# Notebook: a nanobody against a replication initiator A N-terminal domain

The target is a replication initiator A N-terminal domain-containing protein from Lachnospiraceae; the binder is a nanobody. Residues are numbered sequentially along each chain.

Target: MGLNYFYKHQAEQYSFIRIPKAMMTEDIFSSLSVEAKVLYGMLLDIMSNSQKDRWIDDKNRVFITYPINKIREDLGVSKGKAIECLQELEEIGLISKKHRGQGKPDFIYVKSFMVEPKVATNGF

Starting nanobody: EVQLVESGGGLVQAGGSLRLSCAASGRTFSLIKMGWFRQAPGKERTFVARIKWRGGDTYYADSVKGRFTISRDNAKNTVYLQMNSLKPEDTAIYYCAAYVAGRNLTEVIYWGQGTQVTVSS

The predicted pose of the binder on its target:
């Protein structure tokens, strides 16, 4: 029940939420809040590790559900902040949402990305 | 998708001050940085100053360092350029620029219409 040091030969058994390193380093992602970057990692985790929240549509595209209340709880943020984080991701194209109507959580399509070479901006 | 409107230009005597403003509208959630360029008659457009939208880190051209100050108001989506100790060589059309992340993770630059600054000796 206590905290322990890591020892040289001891295997690490933690599960991880993975945030793409480019999101922390590339200017294109600097419009995103820290919370939005963490949320993107949470979305990737659901896509990889959740059978009940992961679905495939009739065009073989993966989508997930992640209700606002669950996002709020998992991130420890307000409902308003959770909504803002999703808007941030949607604005730059990292997710696409499909509204399902009254009382149903939106479907979320999570987009993969490649970082393209930057266009020169002459000092900008 | 992003519109920029500059204001605050005019005629001023050497040693004087002006404050330029640039208001952004449209898809402002995706702003990466904003800044100012200037173009003197018969010359190429040159960099003046920029500010990163998150965090507020600033960078200035050597020719204006110590005299010009860039600032922002995120709530109003507005960037400002305070120009002090103006010199005749600061005479130019000043353009606001916004560096924006597009919807498909493309990088796009938007430009304002320009505002004239004339510094008389």
């Amino acid at each position: 029940m206590g905290l322990n040091y890591f020892y040289k030969h001891q295997a690490e058994q933690y599960s991880f939420i993975r945030i793409p390193k480019a999101m922390m380093t590339e200017d294109i992602f600097s419009s995103l809040s820290v919370e939005a970057k963490v949320l993107y990692g949470m979305l990737l985790d659901i896509m990889s590790n959740s059978q009940k929240d992961r679905w495939i549509d009739d065009k073989n595209r993966v989508f997930i559900t992640y209700p606002i209340n669950k996002i709020r709880e998992d991130l420890g943020v307000s409902k308003g902040k959770a909504i803002e984080c999703l808007q941030e991701l949607e604005e730059i194209g990292l997710i696409s949402k499909k509204h399902r109507g009254q009382g149903k959580p939106d479907f979320i399509y999570v987009k993969s990305f490649m970082v393209e070479p930057k266009v020169a901006t002459n000092g900008f | 998708e992003v519109q920029l409107v500059e204001s605050g230009g005019g005629l001023v005597q050497a040693g004087g001050s002006l404050r330029l403003s640039c208001a952004a509208s449209g898809r402002t959630f995706s702003l990466i940085k904003m800044g100012w360029f200037r173009q003197a008659p018969g010359k190429e457009r040159t960099f003046v100053a920029r500010i990163k939208w998150r965090g507020g880190d600033t960078y200035y051209a050597d020719s204006v360092k110590g005299r010009f100050t860039i600032s922002r108001d995120n709530a109003k989506n507005t960037v400002y350029l305070q120009m002090n100790s103006l010199k005749p060589e600061d005479t130019a059309i000043y353009y606001c620029a916004a560096y924006v992340a597009g919807r498909n993770l493309t990088e796009v630059i938007y430009w304002g219409q320009g505002t004239q600054v004339t510094v008389s000796s």

Every structure and every outcome below is a computer prediction, not a laboratory measurement.

## Trial 1: I109→L

The parent, meaning the best design so far, is here the starting nanobody. The replacement is I109→L, near the end of CDR3. The model does not place the parent on the target with confidence, so the contacts of I109 cannot be stated.

The calculation sees no real difference, and the parent stays. The new version has no reliable pose either. Isoleucine and leucine are both greasy and equal in size, which probably explains why little changes.

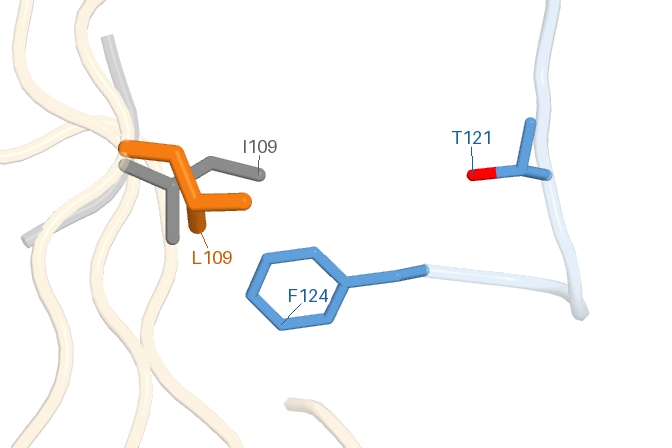
Close-up of I109→L, with the old side chain in gray, the new one in orange and target residues T121 and F124 in blue. Here and below, any dashes link polar atoms that lie close in one sampled model; the discussion ignores those that don't recur across predictions.

## Trial 2: A97→T/L105→F

Two CDR3 residues change together. A97, at the start of the loop, gains a larger, partly polar side chain; L105, further along, becomes a bulkier aromatic. The parent's pose is still too uncertain to say what either residue touches.

Computed binding goes down, and the parent is kept. No dependable pose emerges, so the contacts offer no explanation. Both replacements add bulk, which may be the problem, but the pair cannot show which one matters.

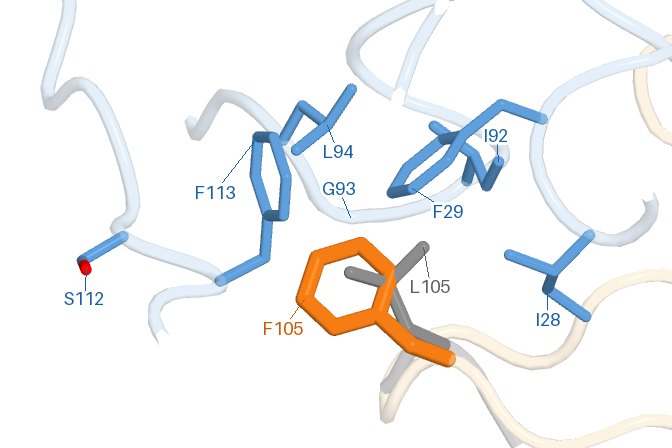
Close-up of L105→F, with target residues I28, F29, I92, G93, L94, S112 and F113.

## Trial 3: R27→F/G102→P

R27, in CDR1, gives up its positive charge for an aromatic ring. G102, in CDR3, goes from the most flexible residue to the most rigid. Neither has known contacts in the parent.

The pair is disfavored by the calculation, and the parent stays. Again there is no trustworthy pose. Lost charge at 27 and lost flexibility at 102 are both plausible causes, and nothing here separates them.

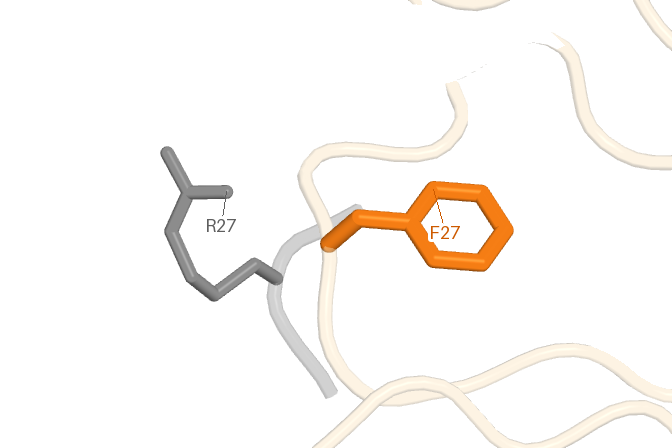
Close-up of R27→F, with the old binder laid onto the new pose and no target residue close enough to be drawn.

## Trial 4: E107→V

E107 sits in the later part of CDR3. Valine removes its negative charge and leaves a compact, greasy side chain. What E107 does at the target is unknown in this parent.

The replacement is predicted to be harmless, but it brings no gain and is not carried forward. The pose remains unsettled, so the contacts do not say why losing a charge costs nothing here.

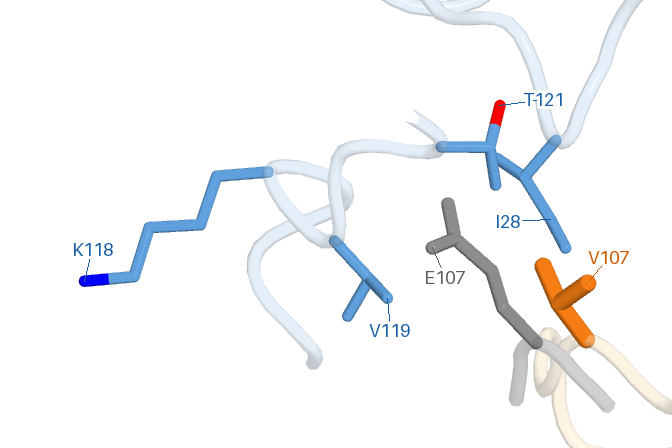
Close-up of E107→V, with target residues I28, K118, V119 and T121.

## Trial 5: G35→Y

G35 lies at the end of CDR1 and has no side chain. Tyrosine puts a large aromatic ring with a hydroxyl group there. The contacts of G35 in the parent are not known.

Computed binding barely moves, and the parent is retained. With no confident pose for the new version, it is unclear whether the ring meets the target at all.

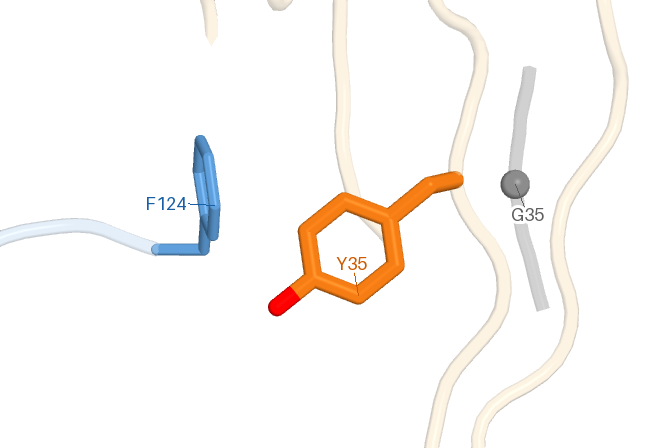
Close-up of G35→Y, with target residue F124.

## Trial 6: I32→L/L105→F

I32, in CDR1, becomes leucine, a change of shape but not of greasiness. L105, in CDR3, becomes phenylalanine, this time without a change at 97. The parent still offers no firm contacts for either.

The predicted effect is negative, and the parent stays. No reliable pose appears. Phenylalanine at 105 has now been part of two losing pairs with different partners, so its extra size is a reasonable suspect, though it has not been tested alone.

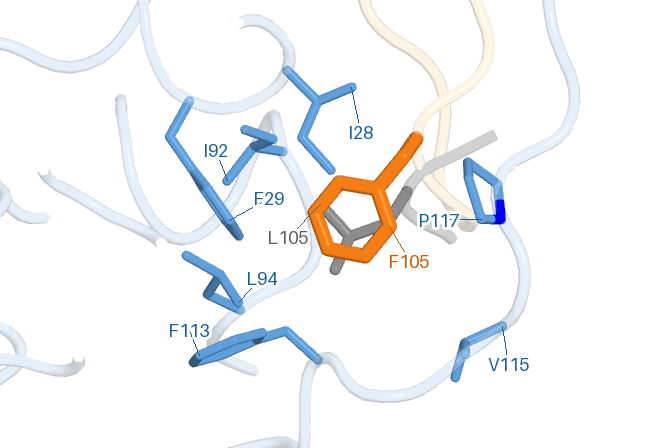
Close-up of L105→F, with target residues I28, F29, I92, L94, F113, V115 and P117.

## Trial 7: L105→N

Position 105 changes alone here. Asparagine is somewhat smaller than leucine and polar where leucine is greasy. The parent's contacts at this position remain unknown.

Asparagine is predicted to be harmful, so L105 is kept. The new version is not confidently placed. A likely reading is that this position needs a greasy side chain, which asparagine cannot supply.

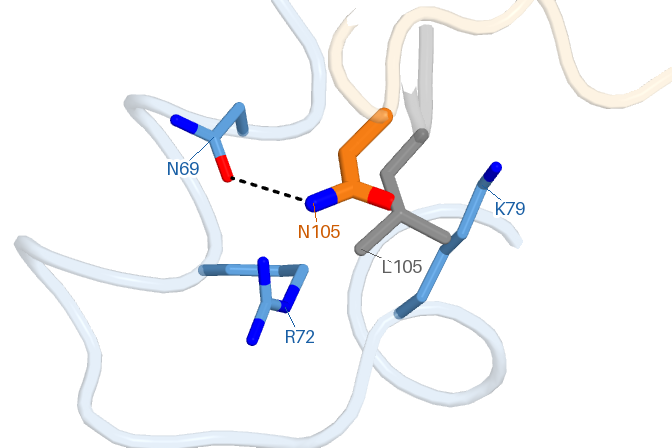
Close-up of L105→N, with the old binder laid onto the new pose and target residues N69, R72 and K79.

## Trial 8: Y99→R

Y99 is an aromatic residue early in CDR3. Arginine replaces its ring with a long, positively charged side chain. As before, the parent's pose is too uncertain to list what Y99 touches.

Computed binding goes up, and Y99→R is carried forward into a new parent. The complex now has a pose that can be read. The side chain of R99 hydrogen-bonds to the backbone of the target's F124 and packs against that residue. Arginine's length and its ability to hydrogen-bond probably both help.

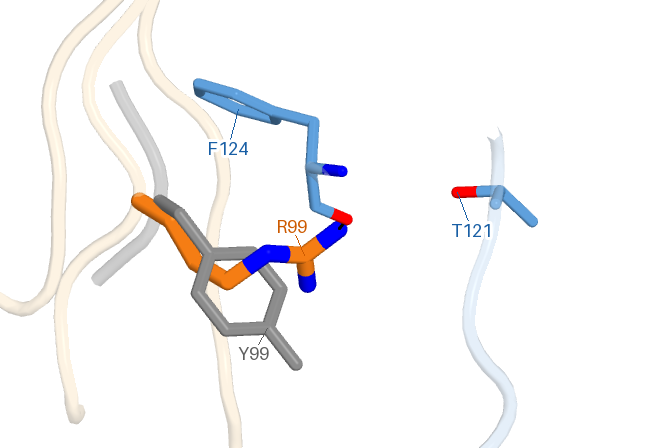
Close-up of Y99→R, with target residues T121 and F124.

## Trial 9: F29→S/G35→E

Both changes are in CDR1. In the parent, F29 only grazes the target's S31, E84, Q87 and E91, and G35 lightly brushes F124. Serine is small and polar; glutamate brings a negative charge.

The result is a draw, and the parent stays. S29 keeps slight contact with S31 and E91, while E35 has no steady contact with the target. The binder's K33, R50 and A97 also lose their packing on F124. Given those losses, the contacts do not explain why the prediction holds level.

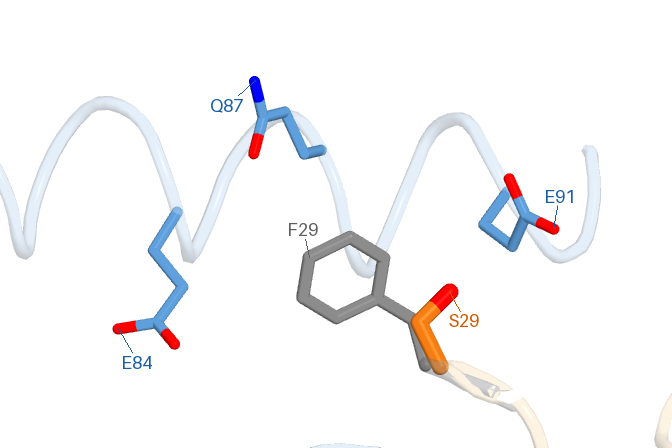
Close-up of F29→S, with target residues E84, Q87 and E91.

## Trial 10: I109→T

I109 now has a visible role: it packs on the target's F124. Threonine is smaller and carries a hydroxyl group.

The calculation is indifferent, and I109 is kept. T109 only skims F124. Elsewhere, the binder's F47 comes to pack on the target's G123, while R27 loses its packing on E91. The new contact may offset some of what is lost.

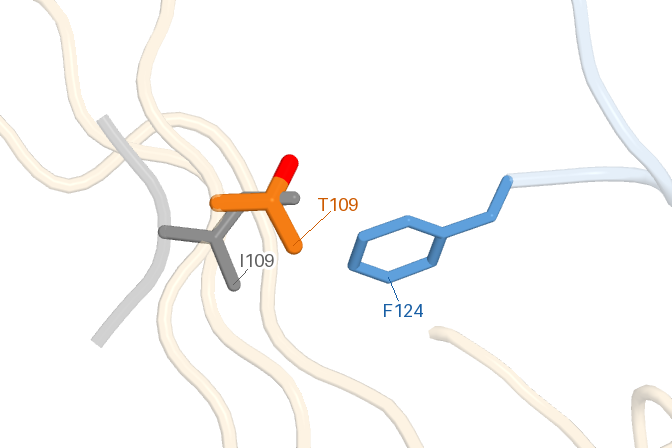
Close-up of I109→T, with target residue F124.

## Trial 11: S30→L/R103→P

S30, in CDR1, makes light contact with the target's S31, E91 and I92. R103, in CDR3, uses its side chain to hydrogen-bond to the backbone of E90. Leucine makes position 30 larger and greasy; proline removes a charge and stiffens the loop at 103.

The pair is strongly favored by the calculation, and both replacements join the new parent. L30 packs on S31, E88, E91 and I92. P103 just touches E91 and I92, and neighboring L105 gains a backbone-to-backbone hydrogen bond with I92. R27 loses its packing on E91. The larger greasy surface at 30 is a likely contributor, but the trial cannot divide the credit between the two changes.

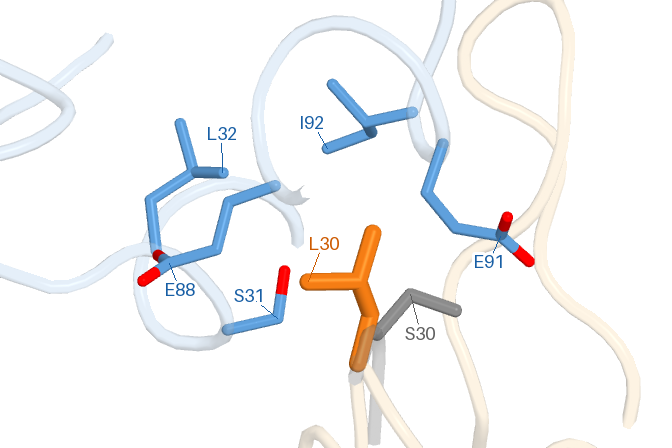
Close-up of S30→L, with target residues S31, L32, E88, E91 and I92.

## Trial 12: K33→H/R54→S

K33, in CDR1, forms a salt bridge with the target's D27 and packs on F124. R54, in CDR2, forms a salt bridge with E88, hydrogen-bonds through its side chain to the backbone of S31, and packs on S31, L32 and S33. Histidine is shorter and usually uncharged; serine is small and neutral.

Computed binding falls steeply, and the parent stays. H33 still packs on F124 but has no salt bridge, and S54 merely brushes S30. L30 also loses its packing on I92, and R99 now sits close to K118, a charge like its own. Losing positive charge opposite D27 and E88 probably hurts, though the two changes are not separated.

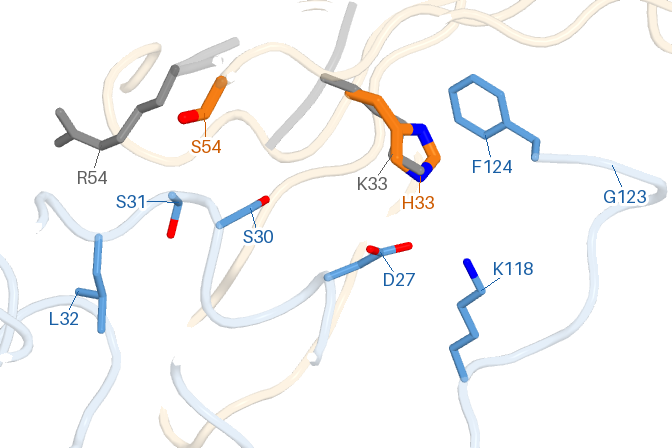
Close-up of K33→H/R54→S, with target residues D27, S30, S31, L32, K118, G123 and F124.

## Trial 13: A98→S/R99→L

A98, in CDR3, lightly touches the target's F124. Its neighbor R99 packs on F124 and hydrogen-bonds to that residue's backbone. Serine adds a small hydroxyl group; leucine keeps some greasy bulk but has neither charge nor hydrogen-bonding ability in its side chain.

The predicted effect is strongly negative, and neither change is kept. S98 touches F124 as lightly as A98 did, and L99 still packs there but without the hydrogen bond. K33 picks up a hydrogen bond to the backbone of F124, while R50 loses one to the backbone of G123. The lost polar contact at 99 is a plausible cause, though the paired change leaves some doubt.

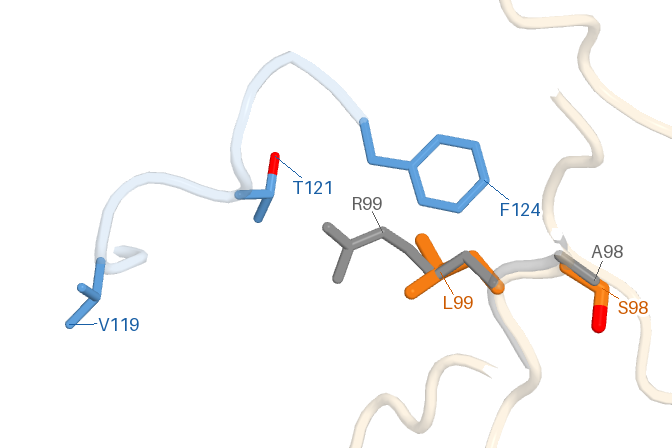
Close-up of A98→S/R99→L, with target residues V119, T121 and F124.

## Trial 14: L31→I/P103→V

L31, in CDR1, grazes the target's S31. P103, in CDR3, lightly touches E91 and I92. Both replacements are greasy, and valine gives back the backbone freedom that proline restricts.

The calculation heavily disfavors the pair, and the parent stays. I31 and V103 keep the same light contacts as before. The visible damage is next door: L30 loses its packing on S31, E88 and I92. Why such mild replacements disturb it is not clear from the contacts.

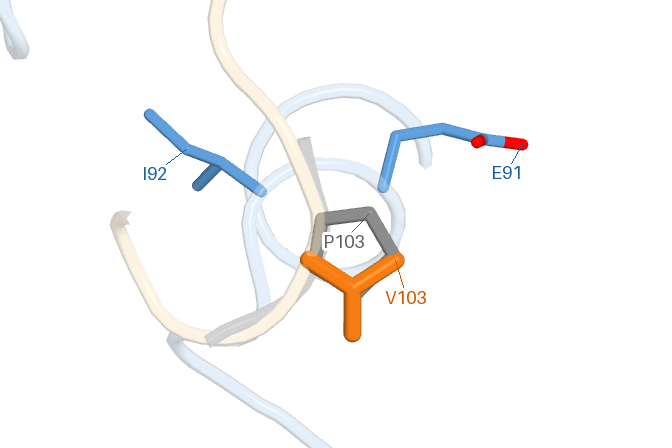
Close-up of P103→V, with target residues E91 and I92.

## Trial 15: P103→F

P103 changes alone here, from light contact with the target's E91 and I92 to a large aromatic side chain.

The prediction stays essentially level, so P103 is kept. F103 packs on G93, but L105 loses its packing on L94. One contact gained for one lost may be why the total hardly shifts.

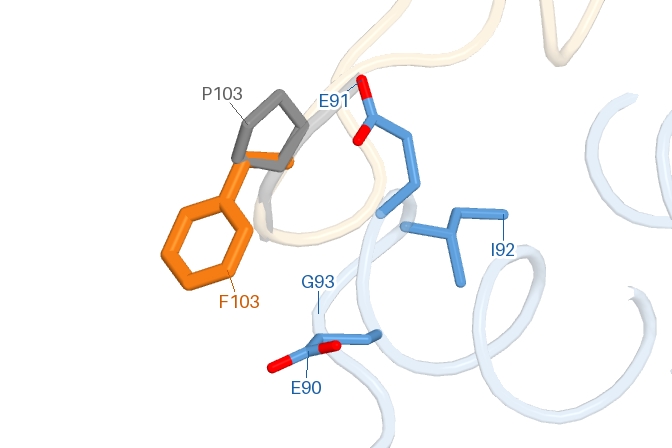
Close-up of P103→F, with target residues E90, E91, I92 and G93.

## Trial 16: K52→Q

K52, in CDR2, forms a salt bridge with the target's D27, the same residue that K33 pairs with. Glutamine is of similar length but neutral.

The replacement is predicted to be helpful, and Q52 is carried forward. It hydrogen-bonds to D27 in place of the salt bridge. Because K33 still supplies a positive charge there, a second one may be unnecessary, and removing it may ease repulsion between the two lysines.

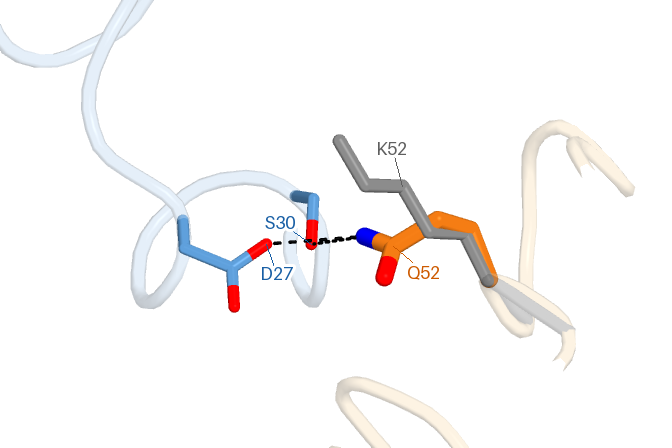
Close-up of K52→Q, with target residues D27 and S30.

## The best design

The overall best carries Y99→R, S30→L, R103→P and K52→Q. Its computed binding is far better than the starting nanobody's, and its predicted interface is confident.

Best design: EVQLVESGGGLVQAGGSLRLSCAASGRTFLLIKMGWFRQAPGKERTFVARIQWRGGDTYYADSVKGRFTISRDNAKNTVYLQMNSLKPEDTAIYYCAARVAGPNLTEVIYWGQGTQVTVSS

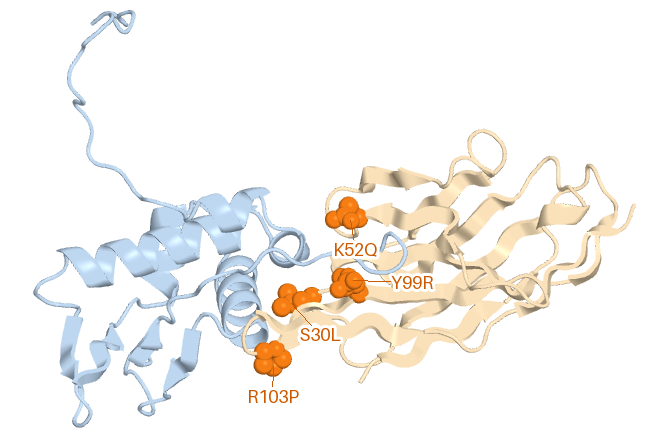
The whole final complex, with the target in pale blue, the binder in pale orange and the side chains that differ from the start as orange spheres.

## What this target wants from a binder

The predictions favor a binder that combines greasy contacts with well-placed positive charge. L105 is the greasy center, packing on the target's I28, F29, I92, L94 and F113. Asparagine there is predicted to be harmful, and phenylalanine appears only in losing pairs, so leucine is the side chain to keep. The backbones of N104 and L105 also hydrogen-bond with I92.

Position 30 appears to want a greasy residue against S31, E88, E91 and I92, although leucine arrived there together with P103. At 103 itself, proline and phenylalanine score alike; the poor result with valine came alongside a change at 31.

The target's acidic residues call for positive partners: R27 for E91, K33 for D27 and R54 for E88. Replacing K33 and R54 together is very costly in the calculation. More charge is not always better, however, since neutral glutamine beats lysine at 52.

At the target's end, F124 draws in K33, F37, R50, A97, R99 and I109. Arginine is favored over tyrosine at 99, and leucine does badly there when paired with A98→S. Position 109 is forgiving: leucine and threonine each matched isoleucine, though in earlier parents.

E107 forms a salt bridge with the target's K118 in the best design. Valine was harmless there only in the starting nanobody, where no pose was reliable, so keeping the negative charge is the cautious choice.

The things to avoid, then, are polar or oversized side chains at 105, loss of positive charge opposite D27 and E88, and loss of arginine at 99.